The starting design was a 63-residue helical minibinder directed against a bacterial rhodanese-related sulfurtransferase, possibly a single domain of that protein. It lay across a set of target strands and their adjoining loops, making most of its contacts through its first helix. All structures and outcomes described here were predicted by a model, and none has been tested experimentally.

Target sequence: MDELQRLQHWYRKQCNEDWEHTFGVTIETLDNPGWHVSIDLIETELEQKPFASISHGDSEDDADWIICTVEKSQFVASGGAGNLTELLGVFLSWAEA

Starting binder sequence: RPRRRWDKVLEAHGRVLAERFGLTAEAEIERFLRLLRRNYERIAAARSVGEFFERVREVKEQV

The two are predicted to dock like this:
Amino acid sequence: MDELQRLQHWYRKQCNEDWEHTFGVTIETLDNPGWHVSIDLIETELEQKPFASISHGDSEDDADWIICTVEKSQFVASGGAGNLTELLGVFLSWAEA
Amino acid sequence: RPRRRWDKVLEAHGRVLAERFGLTAEAEIERFLRLLRRNYERIAAARSVGEFFERVREVKEQV
């Protein structure tokens, strides 16, 4: 389905009247310009799941780049102004695998 | 004032940047991260993604 619906589904699975009071999902803009996404993984099924870090993009297209990592029990991703859907797609594909 | 457009990217992604440029040994990655932090202001002021990655590559070459 679309990435927002899948993200909502994942988020609802983590909500247990406890986790969502401390942890969650943050999506914000960068002034380079781009997007920055952080998703807390602590006390979720993903906390110990291996992630192969991703860094795509080159000097040929300054608007098309993504960097995705999992560190310190967070999924943390950055990308160009047109890459938000791709950043979410990386997370969701990993989470659903 | 110089703009620090790439601060969040540098703070979040140092290790994947090391891997992007071929560093795999932990000692080399740790040295890269120290050098990256020494150069944060210059790298964070990059005006394009191309310039950003070029400045990061220059740091890797010092490892």
């Amino acid at each position: 389905m679309d990435e927002l619906q899948r993200l909502q589904h994942w988020y609802r699975k983590q909500c247990n009247e406890d986790w969502e009071h401390t942890f969650g999902v943050t999506i914000e803009t960068l002034d380079n310009p781009g997007w920055h996404v952080s998703i807390d993984l602590i006390e979720t099924e993903l906390e110990q799941k291996p992630f192969a870090s991703i860094s795509h993009g080159d000097s040929e297209d300054d608007a098309d780049w993504i960097i995705c990592t999992v560190e310190k029990s967070q999924f943390v991703a950055s990308g160009g102004a047109g890459n938000l859907t791709e950043l979410l797609g990386v997370f969701l594909s990993w989470a659903e695998a | 004032r110089p703009r620090r457009r790439w601060d969040k990217v540098l703070e979040a992604h140092g290790r994947v940047l090391a891997e992007r440029f071929g560093l795999t040994a932990e000692a080399e990655i740790e040295r890269f991260l120290r050098l990256l932090r020494r150069n944060y202001e210059r790298i964070a002021a990059a005006r394009s993604v191309g310039e950003f990655f070029e400045r990061v590559r220059e740091v890797k070459e010092q490892v």

In the binder's N-terminal loop, R3 formed a salt bridge with target D31. R5 rested against target D31 and N32, hydrogen bonding to the latter through its backbone, and W6 lay against target N32 and W65. On helix 1, binder K8 paired with target E28 and ran alongside L30 and H36, while binder V9 met target W65. Binder H13 sat against target I67, V76 and A77 and hydrogen bonded to S78. Further along, binder V16 contacted target S53 and I67, and binder R20 hydrogen bonded to target S55 and the backbone of G57. Helix 3 added V49, against target D62 and W65, and F53, against target I67.

Each candidate carried one or two binder mutations and was compared with the baseline, the best design up to that point.

The first candidate, K8R, ranked lower than the starting design. The arginine kept the salt bridge to target E28 and the contacts with L30 and H36, and it added a hydrogen bond to H36. Binder A12 also settled against target V76. Only the lysine's close packing against E28 was lost, so the contacts did not clearly explain the result. The broad guanidinium group may have fitted this site less well than a compact amine.

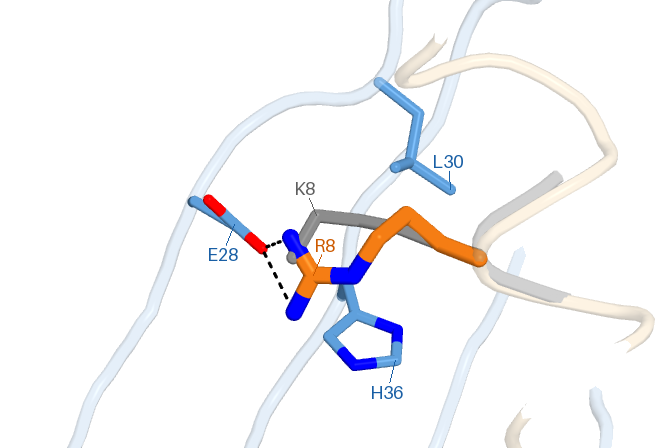
Binder mutation K8R is shown near target E28, L30 and H36, with the old side chain in gray, the new one in orange and target residues in blue. The close-ups each come from a single predicted structure, whose polar contacts are dashed; the text follows the consensus of the predictions, so the two can differ.

K8H, at the same position, was predicted to be strongly deleterious. The model could not place this binder with confidence, so no new contacts could be assigned. Histidine is shorter than lysine and mostly uncharged at neutral pH, which probably made it a poor partner for target E28.

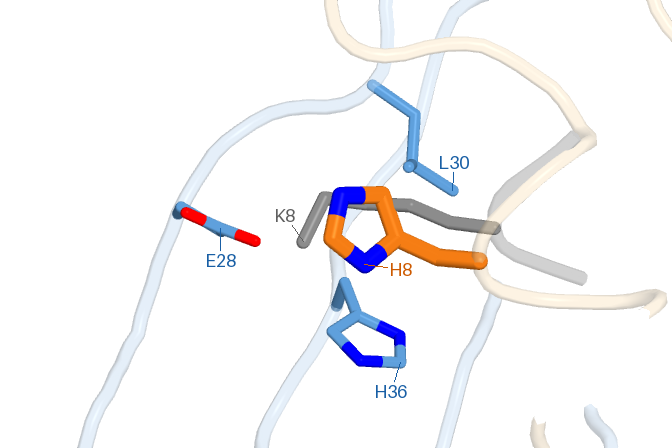
Binder mutation K8H is shown with target E28, L30 and H36.

The next candidate combined V9T with R20E and was far less likely to bind, by the model. It too lacked a reliable binding mode. Threonine put a hydroxyl where valine had offered a methyl group to target W65, and glutamate reversed the charge of the residue that had bonded to target S55 and G57. Either change could have been responsible.

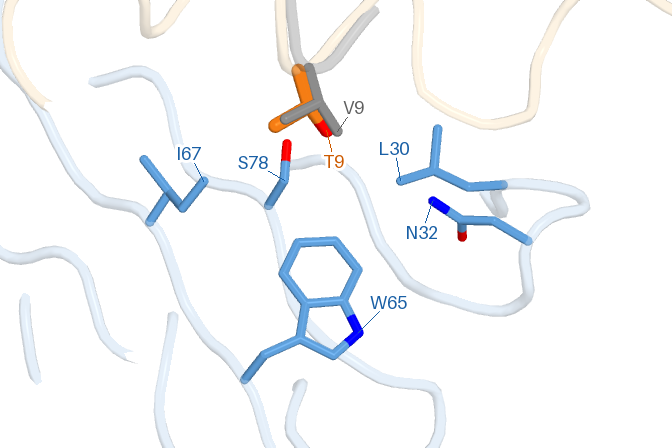
Binder mutation V9T is shown with target L30, N32, W65, I67 and S78.

H13F was favored by the calculation. Phenylalanine gave up the histidine's hydrogen bond to target S78 but stayed against I67, V76 and A77, and its packing extended to H36, C68, T69 and S78. Binder R5 also gained a backbone hydrogen bond to target D31. This patch of strands is rich in nonpolar groups, and covering it with a larger hydrophobic ring was apparently worth more than the polar bond. H13F was carried forward in the new baseline.

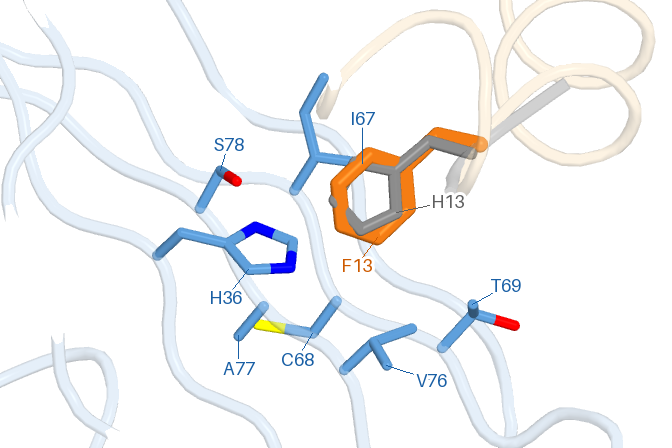
Binder mutation H13F is shown with target H36, I67, C68, T69, V76, A77 and S78.

V9G together with S48N was much inferior to this baseline by the score. Glycine lost the valine's contact with target W65 and only grazed H36 and V76. Binder residue 48 traded a marginal contact with target D62 for an equally faint one with N32. New interactions appeared between binder R3, R4 and A12 and target D31, T29 and E71, respectively, but binder R5 released target D31 and binder F13 left target H36. Glycine both removes a packing group and tends to destabilize helices, making it the likelier cause, although it was not tested alone.

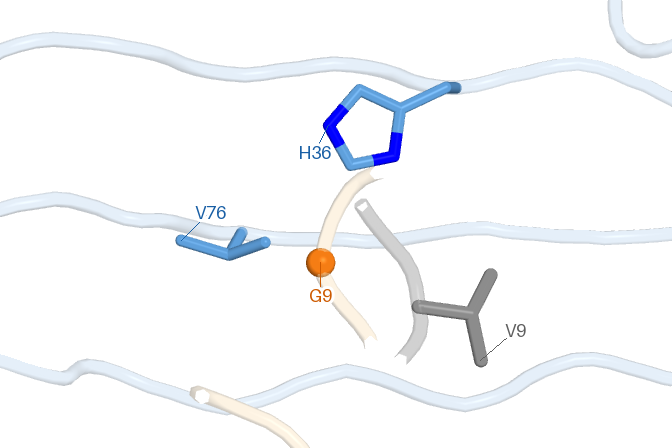
Binder mutation V9G is shown with target H36 and V76, with the old binder laid onto the new pose.

A candidate carrying A12V and R20F ranked far lower. Valine made firmer contact with target H36 and V76 than alanine had, but binder K8 no longer packed against target E28. Phenylalanine still lay against target S55 but could not hydrogen bond to it. Crowding near position 12 and the loss of a polar partner for S55 were both plausible costs.

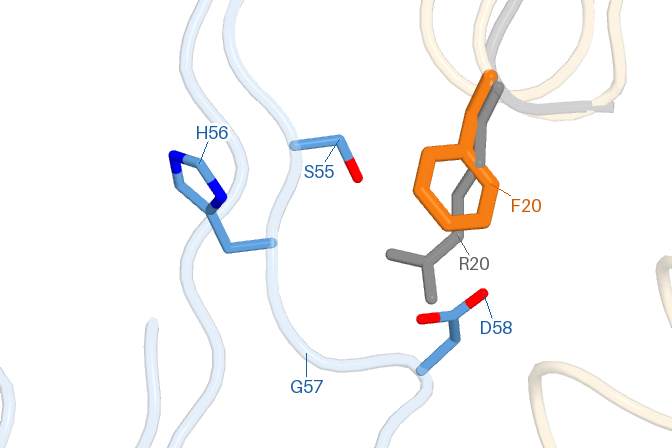
Binder mutation R20F is shown with target S55, H56, G57 and D58.

The calculation strongly disfavored E11H paired with R20W. Binder position 11 had no persistent contact with the target in either form. Tryptophan spread over target S55 and H56 without reproducing the arginine's hydrogen bond. A backbone hydrogen bond formed between binder V49 and target D62, while the one between binder R5 and target D31 disappeared. A bulky aromatic group seemed ill suited to this polar edge of the site, though an indirect effect of E11H could not be excluded.

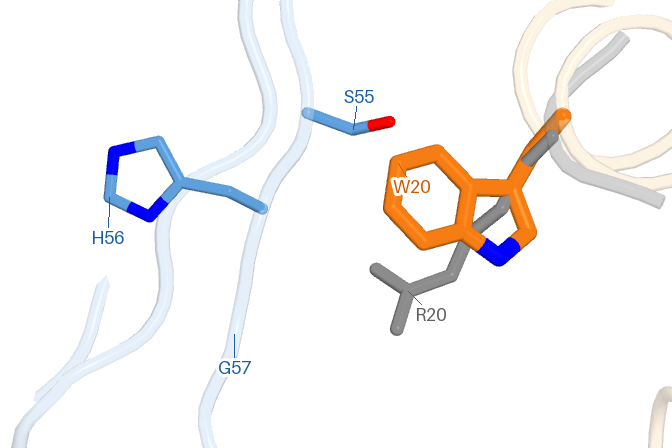
Binder mutation R20W is shown with target S55, H56 and G57.

With the single mutation V9H, the model judged binding much less likely. Instead of resting on target W65, the histidine hydrogen bonded to target E28 and H36, and the binder shifted on the surface. Binder K8 lost its packing against target E28 and L30, and binder R5 lost its backbone bond to target D31. The shifted pose brought binder W6 against target L30 and made backbone bonds from binder V49 and G50 to target N32 and E60, respectively. These gains did not compensate, which suggested that a small nonpolar residue at position 9 helped hold helix 1 in place.

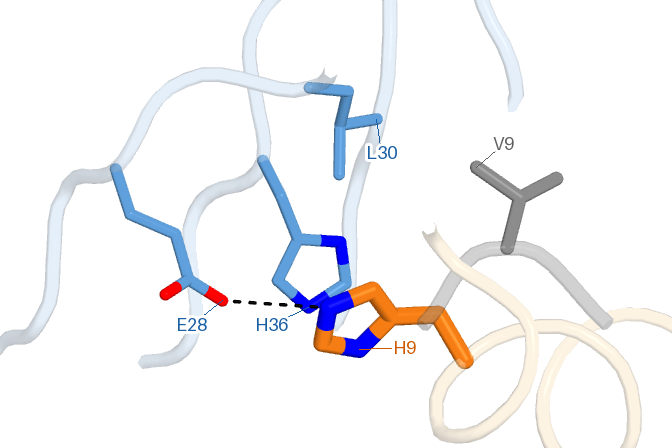
Binder mutation V9H is shown with target E28, L30 and H36, with the old binder laid onto the new pose.

R20H was inferior by the score. Histidine preserved both the packing and the hydrogen bond with target S55, and it added a hydrogen bond to target D58. The contacts therefore offered no direct explanation. Arginine's reach, or its positive charge near an acidic target loop, may have mattered beyond the bond to S55.

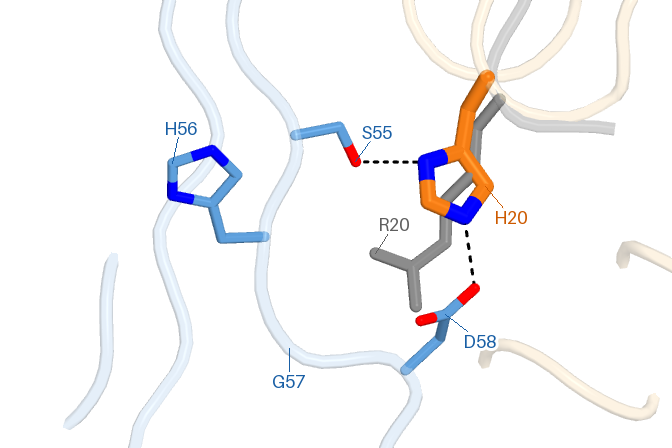
Binder mutation R20H is shown with target S55, H56, G57 and D58.

Truncating the same side chain with R20A was also predicted to be deleterious. Alanine scarcely reached target S55 and could not form the side-chain hydrogen bond, and binder R5 lost its backbone bond to target D31. As with histidine, the result was consistent with a preference for a long, positively charged residue here.

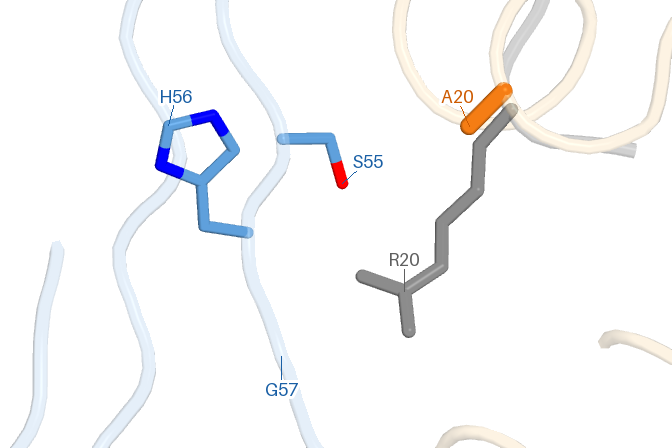
Binder mutation R20A is shown with target S55, H56 and G57.

The combination of W6F and A12S ranked higher than the baseline. Phenylalanine stayed against target N32 but lost the tryptophan's contact with W65. Serine, like alanine, only brushed target H36, T69 and E71, and it no longer reached V76. Binder R3 regained its salt bridge with target D31, whereas the backbone bond from binder R5 to D31 and the packing of binder K8 against target E28 were lost. These exchanges gave no clear reason for the improvement, and neither mutation could be credited alone. Both joined H13F in the baseline.

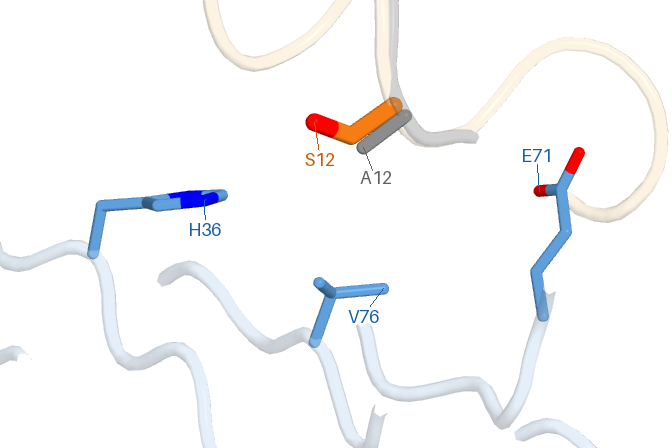
Binder mutation A12S is shown with target H36, E71 and V76.

Introducing V16K and F53Y was predicted to be highly deleterious. Lysine remained against target S53 and I67 but lost the valine's contact with T69. Tyrosine made only glancing contact with target G57 and I67, where phenylalanine had packed against I67. Binder R3 also lost its salt bridge to target D31, and binder R20 its packing against target S55. Both mutations brought polar groups toward the hydrophobic I67, a likely penalty that could not be divided between them.

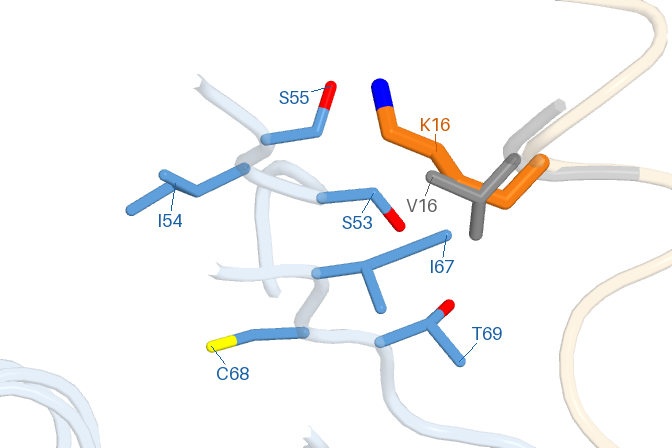
Binder mutation V16K is shown with target S53, I54, S55, I67, C68 and T69.

K8R was then combined with the reversion S12A, and the candidate was disfavored by the calculation. Arginine again kept the interactions with target E28, L30 and H36 and added a hydrogen bond to H36. Alanine made the same light contacts as serine. Because K8R alone had already ranked lower, this result did not establish a benefit for serine at binder position 12.

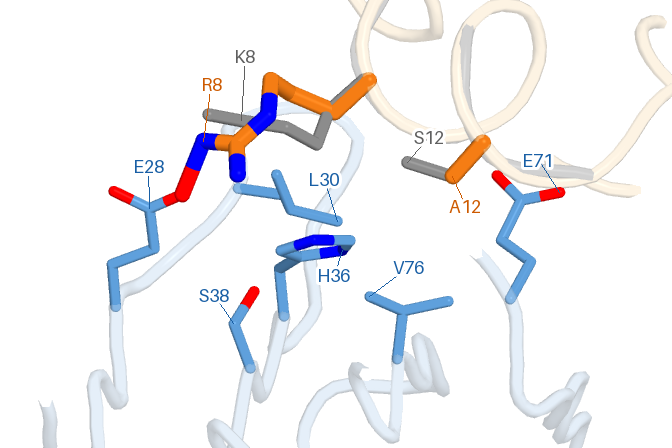
Binder mutations K8R and S12A are shown with target E28, L30, H36, S38, E71 and V76.

K8Q fell far below the baseline in rank. Glutamine held no lasting contact with the target, giving up the salt bridge to E28 along with the packing against L30 and H36. Across the substitutions at this position, histidine and glutamine had cost more than arginine. This pattern suggested that positive charge was the main requirement and that the shape of lysine offered a further advantage.

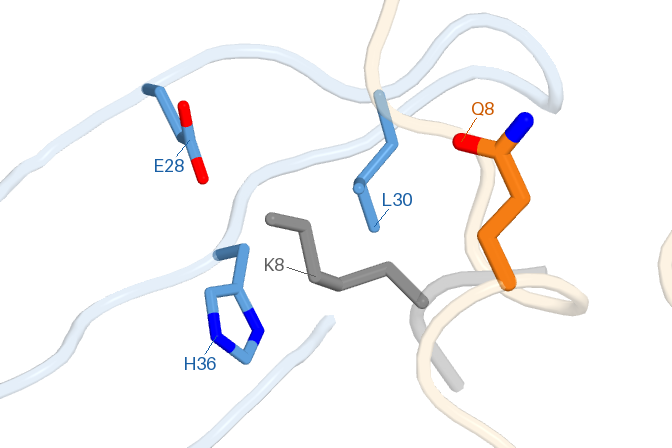
Binder mutation K8Q is shown with target E28, L30 and H36.

R38E was predicted to be roughly neutral. This residue lay on binder helix 2, and neither arginine nor glutamate engaged the target, which probably explained why a charge reversal mattered so little. The mutation was not retained.

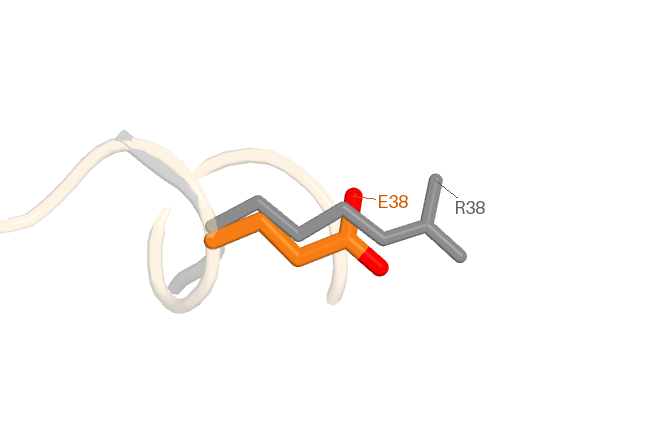
Binder mutation R38E is shown, with no target residue close enough to be drawn.

A candidate with D7A and Y40F was superior by the score and became the baseline. Neither position, on binder helices 1 and 2 respectively, made sustained contact with the target before or after mutation, so the interface did not account for the gain. Alanine generally favors a helix more than aspartate does, and phenylalanine is easier to bury than tyrosine. Either might have steadied the binder's own fold, but their effects were not separated.

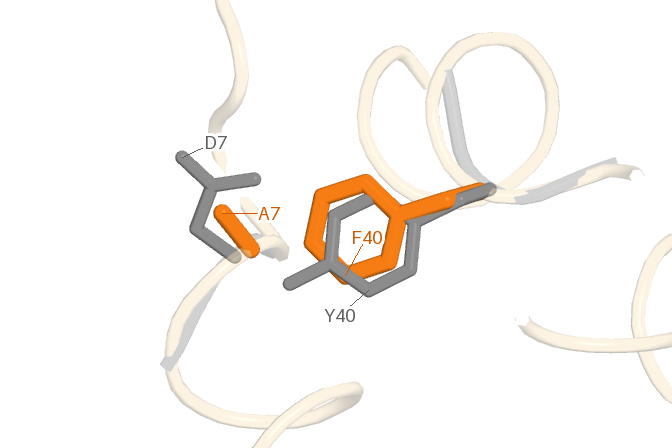
Binder mutations D7A and Y40F are shown, with no target residue close enough to be drawn.

This last candidate was the best overall, differing from the start by W6F, D7A, A12S, H13F and Y40F. It ranked far higher than the starting design, and its interface was predicted with confidence.

Final binder sequence: RPRRRFAKVLESFGRVLAERFGLTAEAEIERFLRLLRRNFERIAAARSVGEFFERVREVKEQV

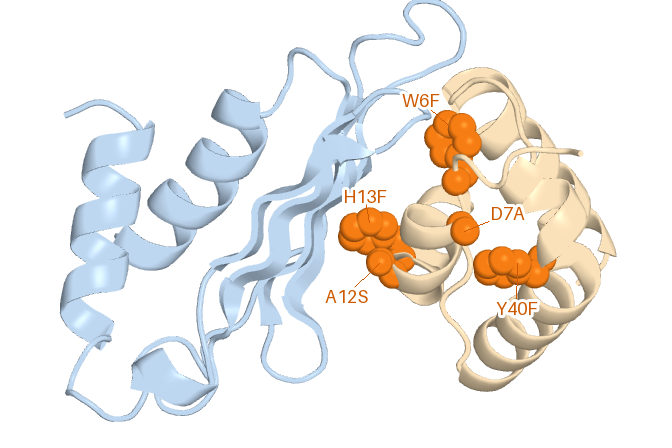
The whole final complex is shown with the target in pale blue, the binder in pale orange and the side chains that differ from the start as orange spheres.

Overall, the predictions favored a hydrophobic center flanked by positively charged residues on binder helix 1. At the center, they favored phenylalanine at binder position 13, covering target H36, I67, T69, V76, A77 and S78, and this was the only improvement traced to a single mutation. Around it they favored keeping valine at binder position 9 against target W65 and, on the evidence of a paired mutation, nonpolar V16 and F53 against target I67. On the flanks, they favored lysine at binder position 8 for target E28 and arginine at position 20 for target S55 and the neighboring loop. Binder R5 and F6 against target N32, V49 against target D62 and W65, and a backbone bond from G50 to target D62 completed the final interface.

The calculations disfavored removing either flanking charge and placing histidine at binder position 9. Less directly, they argued against glycine or threonine at position 9, aromatic bulk at position 20, enlargement of position 12 and polar groups beside target I67. An added hydrogen bond was a poor guide to predicted binding, since several lower-ranked candidates gained one while H13F gave one up.